# Binder design against the KH-like domain of Der

The target is the KH-like domain of the GTPase Der from Campylobacter lari.

Target sequence: QKIPTAKLNALVEEATRAHPLPHDYGKLVKIYYAVQYDLAPPKIALIMNRPKALHFSYKRYLQNQIRKQFNFEGVPLIIVSRKKG

Starting minibinder: GEIIRYDEDGNIKEIERKYKDFSYMINYDKNGKIKGYEANDYEELALTQFYTLKAMKKYLKENFDFDLKDQ

Predicted structure:
Amino acid sequence: QKIPTAKLNALVEEATRAHPLPHDYGKLVKIYYAVQYDLAPPKIALIMNRPKALHFSYKRYLQNQIRKQFNFEGVPLIIVSRKKG
Amino acid sequence: GEIIRYDEDGNIKEIERKYKDFSYMINYDKNGKIKGYEANDYEELALTQFYTLKAMKKYLKENFDFDLKDQ
Repeated sequence: QKIPTAKLNALVEEATRAHPLPHDYGKLVKIYYAVQYDLAPPKIALIMNRPKALHFSYKRYLQNQIRKQFNFEGVPLIIVSRKKG
Repeated sequence: GEIIRYDEDGNIKEIERKYKDFSYMINYDKNGKIKGYEANDYEELALTQFYTLKAMKKYLKENFDFDLKDQ
């Protein structure tokens, strides 16, 4: 299943509003946008300024939010962080 | 290394085992039943969820040449 990019980004924006990203030693950590780049298994890239600063527990939080809105029952879900550029 | 995380009632919620290039996690429900598996890739900055141990074992072997022994 492919998540439409607009719906994916709306979900990520709502999720980060509800549970704000922590700062990395005083520096802003920001997700610019998200994109699904593979289908089987689904792989989602978070395009960020500081991808190494995102702890896996936040990726788990986003995976859980995605599974609440989209049916991926029984399907592995991968979230990666990538630097913009 | 190994980290054991507990819920508020003192039940094991998650076991994480850390290696040089990755960690894997086993997640438990309140009854002590395994509800899922995860692998965290330090280089690719990827978290992968698995529903079965077999799937995680295959992934770890393919991506890290790591032989996970199930007991």

All structures and binding effects described here are computed predictions, not laboratory measurements.

## The pairing strand and its surroundings

In predicted binding, is the A46V variant an improvement or a regression over its parent, the starting design?

Result: A regression. Binder A46 lies in strand 5, which pairs with a target strand, and rests against target V80. Valine keeps that contact, but the backbone hydrogen bond from binder Q49 to target L77 disappears, suggesting that extra bulk disturbs the pairing.

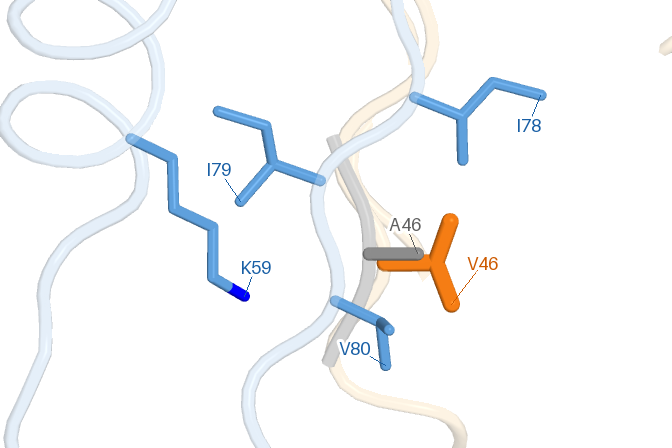
A46V beside target I78, I79 and V80, with the old side chain gray, the new one orange and the target blue. Only one of the repeated predictions is pictured each time, with dashes for its possible hydrogen bonds; the discussion ignores those that don't recur across predictions.

Is N40F+L45F+Q49M expected to give the target a stronger partner than the parent?

Result: No, a far weaker one. In the parent, N40 in strand 4 touches target F56. In strand 5, L45 meets target P51 and K52, and Q49 hydrogen-bonds to target Q63 and R67. The variant cannot be placed reliably on the target, so its contacts are unknown.

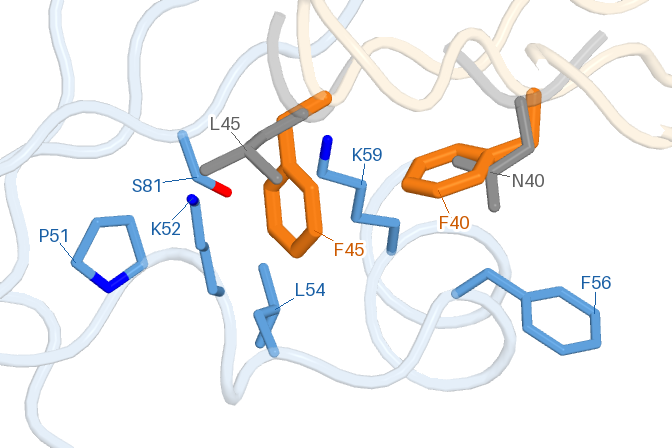
L45F and N40F near target P51, K52 and F56.

Does E16I+L47R+Y51R represent an improvement in modelled binding?

Result: No, a large regression. The parent's E16 in strand 2 touches target F56, its L47 in strand 5 nestles among target F56, K59, R60 and Q63, and its loop residue Y51 hydrogen-bonds to target R67. No dependable complex emerges for the variant. The added arginines may be repelled by this positively charged helix.

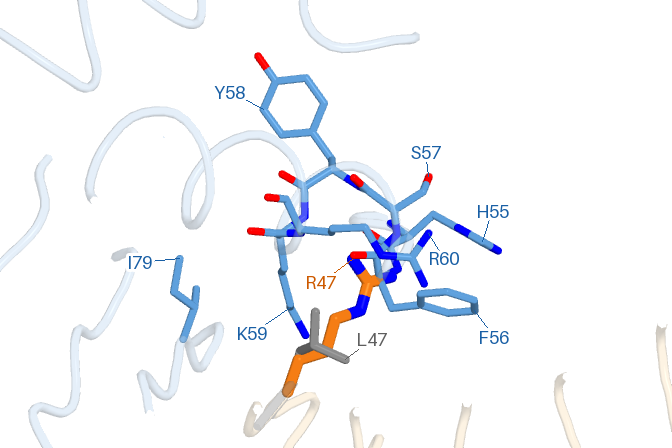
L47R, laid onto the parent's pose, near target F56, K59 and R60.

How does N40W+T48F+Y51L affect predicted recognition of the target?

Result: Recognition suffers greatly. Large rings replace binder N40, beside target F56, and strand 5 residue T48, against target I78. Leucine also lacks the hydroxyl that lets binder Y51 hydrogen-bond to target R67 and the G74 backbone. The variant's placement is uncertain, and no single replacement can be blamed.

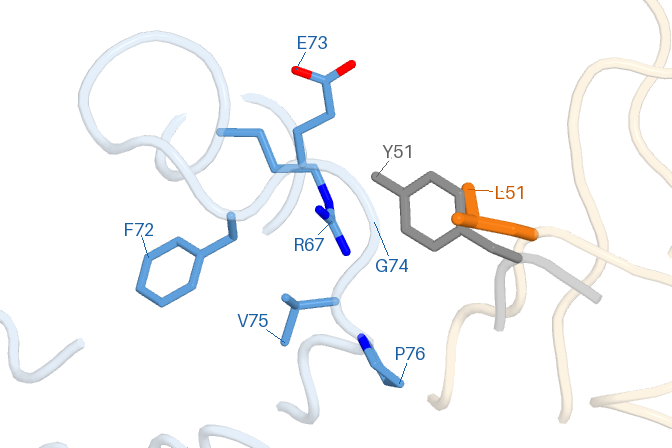
Y51L near target R67, G74 and V75.

In computed binding, is M25Y+N40Y+L47W an improvement or a regression?

Result: A large regression. Binder M25 in strand 3, N40 and L47 all touch target F56 in the parent. Enlarging them together may overcrowd that ring, though there is no trustworthy bound structure to confirm it.

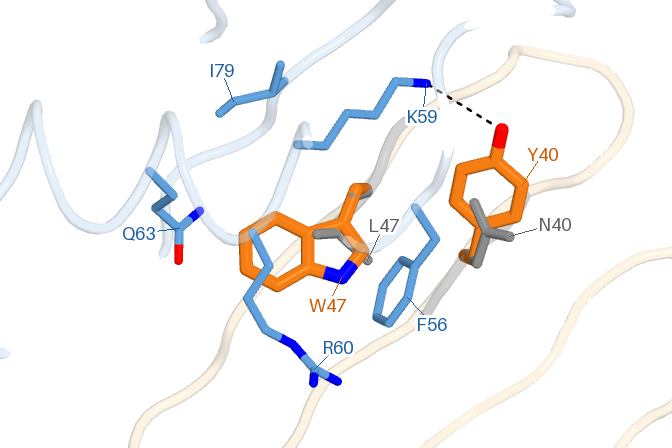
L47W and N40Y near target F56, K59 and R60.

Is Q49F predicted to give the target a stronger partner?

Result: No, an equivalent one, so the parent stays. Phenylalanine gives up glutamine's hydrogen bonds to target Q63 and R67 but lies against both residues and keeps the backbone pairing with target L77. Binder L47 also loses its backbone hydrogen bond to Q63. The ring's packing may offset the missing polar contacts.

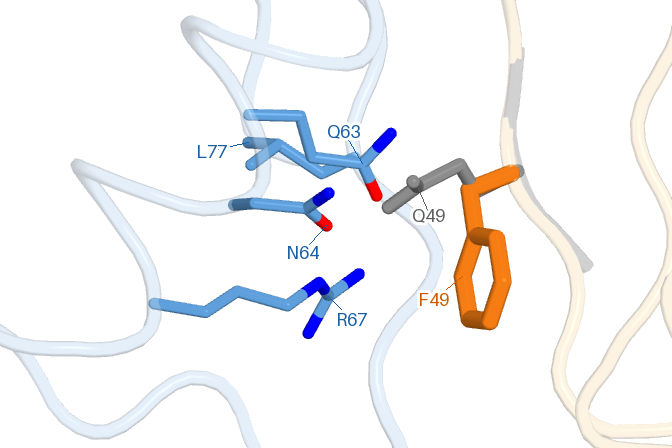
Q49F beside target Q63, R67 and L77.

Does E38D+A46F+T48I improve predicted binding?

Result: No, it is a large regression. In the parent, E38 in strand 4 forms a salt bridge with target R60, while A46 and T48 touch target V80 and I78, respectively. The variant has no reliable bound arrangement. Crowding at position 46 would agree with A46V, but this variant does not isolate it.

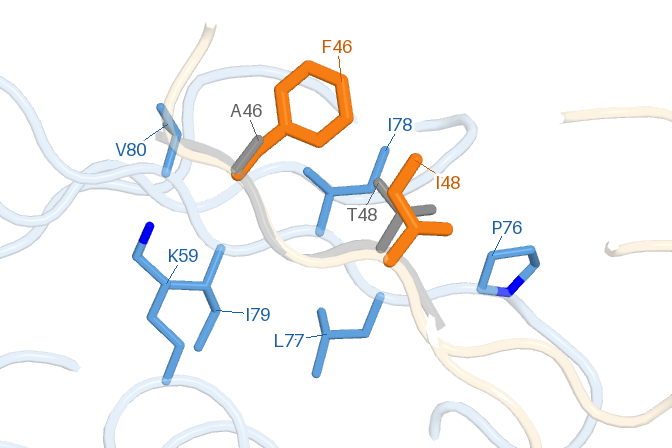
A46F and T48I near target I78, I79 and V80.

What does M25I+L47K+T48Y do to modelled recognition of the target?

Result: Recognition suffers badly. The replacements alter the binder's contacts with target F56 and I78, and put a positive charge where L47 meets target K59 and R60. Repulsion is plausible, but the complex is too uncertain to show the cause.

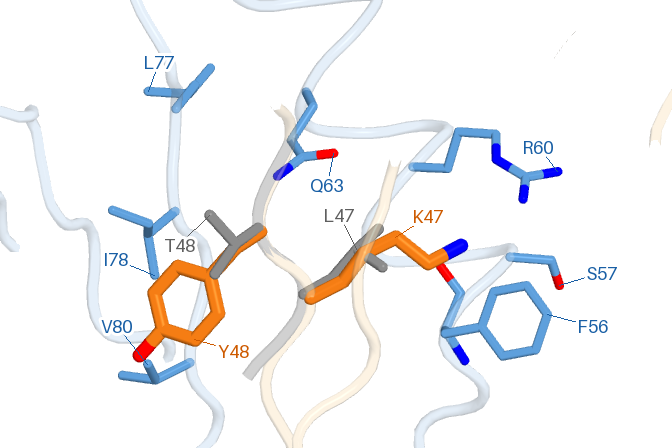
L47K and T48Y, laid onto the parent's pose, near target F56, R60 and I78.

In predicted binding, is L45Y an improvement or a regression over the parent?

Result: A regression, and the starting design remains the parent. Tyrosine keeps the backbone hydrogen bonds to target K59 and S81 and still touches K52, but loses leucine's contact with P51. Binder Q49 gains a hydrogen bond to target N64, which apparently cannot make up for a poorer fit at this end of strand 5.

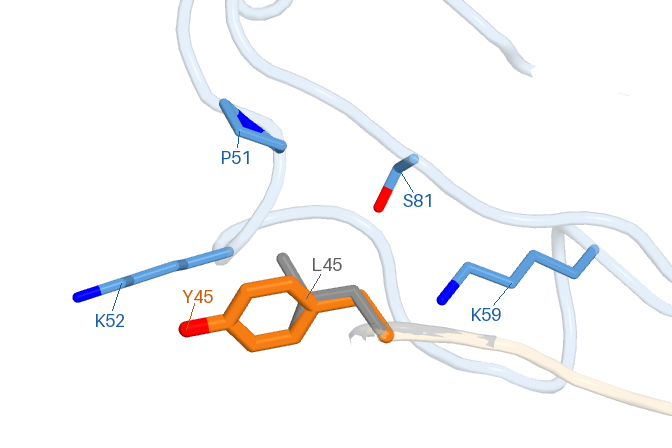
L45Y beside target P51, K52, K59 and S81.

## The target's helix and the loop beyond it

Is E38D alone expected to give the target a stronger partner?

Result: Yes, a far stronger one, and this variant becomes the parent. Aspartate, one carbon shorter than glutamate, keeps the salt bridge to target R60 without otherwise packing against it. Binder Q49 trades its hydrogen bond to target Q63 for one to N64. The shorter acid may hold R60 in a better geometry, although the contacts hardly explain so large a gain. The earlier loss with E38D+A46F+T48I therefore probably comes from one or both of the other replacements.

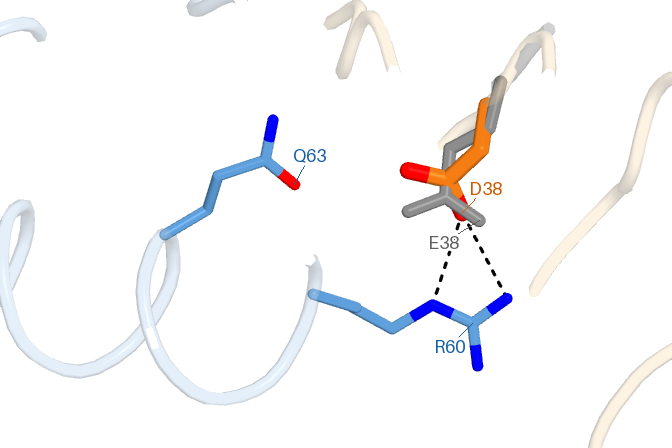
E38D beside target R60 and Q63.

Does Y51P represent an improvement in computed binding?

Result: No; it is neither better nor worse, and the parent stays. In this parent, binder Y51 hydrogen-bonds to target R67 and lies against R67, E73 and G74. Proline instead settles against G74, V75 and P76 in the target's loop, seemingly an even exchange.

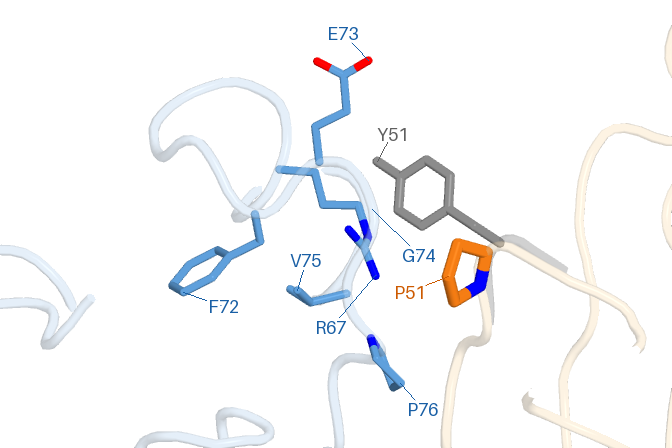
Y51P near target R67 and loop residues E73 to P76.

How does L47D affect predicted recognition of the target?

Result: Recognition suffers. Aspartate preserves the backbone hydrogen bonds and gains a salt bridge to target K59, but loses contact with R60, while binder N40 comes away from target F56. Even a complementary charge seems a poor substitute for leucine's nonpolar surface, perhaps because it must shed water to sit here.

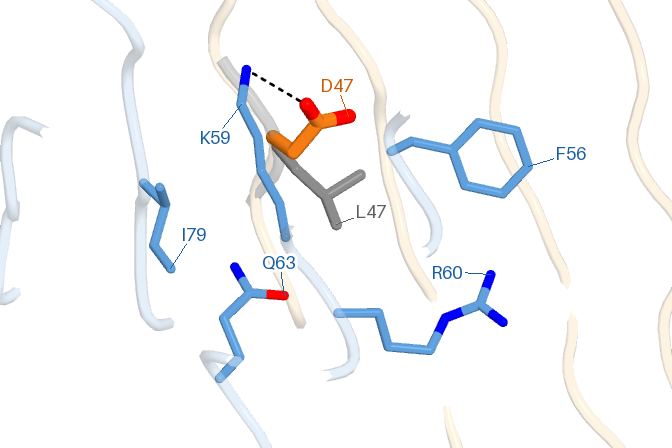
L47D among target F56, K59, R60 and Q63.

In modelled binding, is M25F+Y51P+A55Q an improvement or a regression?

Result: An improvement, and all three replacements join E38D in the parent. Binder F25 takes over methionine's contact with target F56, allowing ring-to-ring packing, while binder E16 and N40 lose their packing there. Binder P51 again lies along target G74, V75 and P76. In the binder's helix, where A55 has no steady target contact, Q55 hydrogen-bonds to the backbone of G74 and touches P76. Since Y51P alone is neutral, the gain probably involves M25F, A55Q or their interplay with the proline.

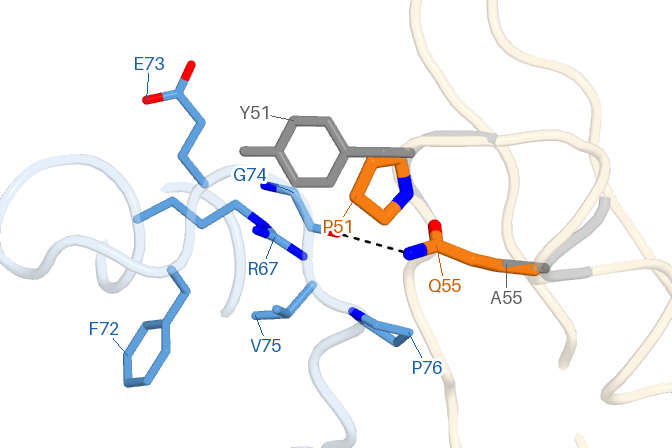
Y51P and A55Q near target R67, G74, V75 and P76.

## The binder's sheet and loops

Is N27W+A46L+L47T predicted to give the target a stronger partner?

Result: No, a far weaker one. In strand 3, binder W27 leans on target R60, which asparagine only grazes, and binder L46 reaches target I78 as well as V80. Binder T47, however, keeps its packing only with target K59, losing F56 and R60. That loss, extra bulk at position 46, or both may outweigh the added contacts.

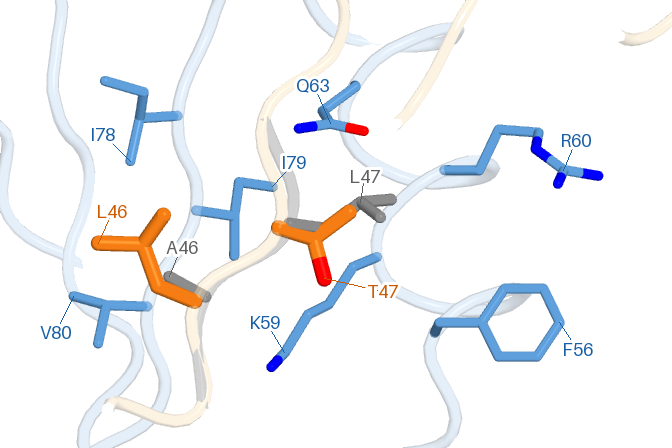
L47T and A46L near target F56, K59, I78 and V80.

Does F25S+L45F+L47I improve computed binding?

Result: No, it is a large regression. Binder S25 leaves target F56 and merely brushes R60. Binder F45 loses target P51, just as tyrosine does, and binder I47 loses target R60. The backbone hydrogen bonds at positions 45 and 47 survive, which points to poorer side-chain packing without singling out a replacement.

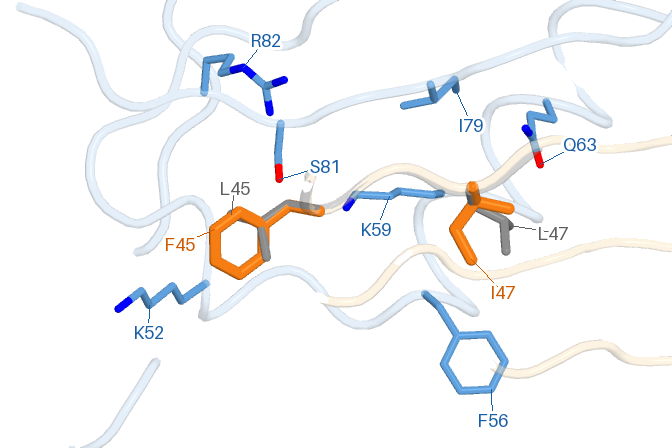
L47I and L45F near target K52, F56 and K59.

What is the effect of N40V on modelled recognition of the target?

Result: Recognition suffers greatly. Valine rests against target F56, which N40 scarcely reaches in this parent, and binder L47 gains packing with target Q63. These contacts do not explain the loss.

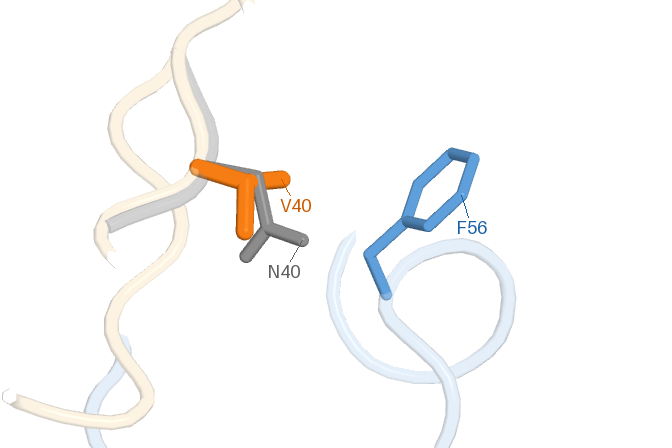
N40V beside target F56.

In predicted binding, is E8K an improvement or a regression over the parent?

Result: Neither; it performs on par, and the parent stays. Position 8 lies in a binder loop where neither side chain makes steady contact with the target, which probably explains why reversing the charge matters little.

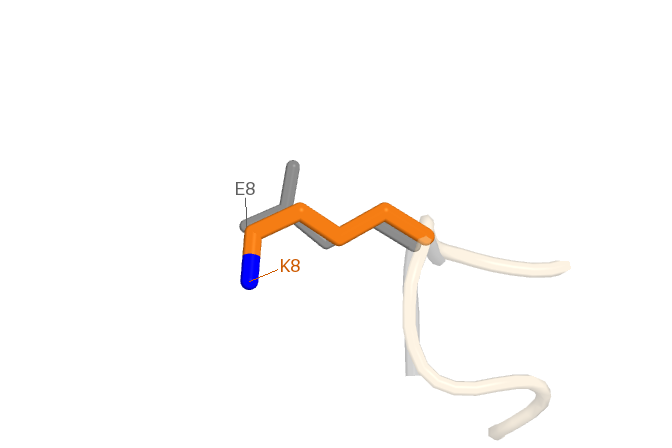
E8K, with no target residue close enough to be drawn.

## What the target wants from a binder

The best design is E38D+M25F+Y51P+A55Q. Its interface is modelled with confidence, and it is predicted to bind far better than the starting design.

Final sequence: GEIIRYDEDGNIKEIERKYKDFSYFINYDKNGKIKGYDANDYEELALTQFPTLKQMKKYLKENFDFDLKDQ

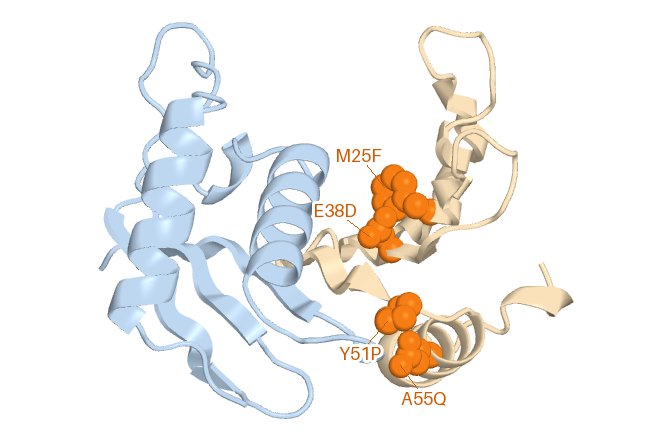
The whole final complex, with the target pale blue, the binder pale orange and the side chains that differ from the start as orange spheres.

The predictions favor a binder strand that pairs with the target's, with binder L45, L47 and Q49 making backbone hydrogen bonds to target S81, I79 and L77, respectively. Along it they favor leucine at 45 to reach target P51, a small alanine at 46 against V80, and leucine at 47 to span F56, K59 and R60. Threonine stays at 48, against target I78, though it is never replaced alone. Position 49 accepts glutamine or phenylalanine in the starting design.

Facing the target's helix, the predictions favor acidic side chains near R60. Binder E14 and D38 form salt bridges with it, and shortening the acid at 38 is the clearest single gain. Binder E44 similarly pairs with target R82. Phenylalanine at 25 against target F56, with proline at 51 and glutamine at 55 against the target's G74 to P76 loop, is favored as a combination.

The predictions argue against more bulk at binder position 46, aromatic rings at 45, charge or altered shape at 47, and valine or aromatic residues in place of N40. Of these warnings, A46V, L45Y, L47D and N40V rest on single replacements, and the others on combinations. An added contact alone is no assurance of better predicted binding.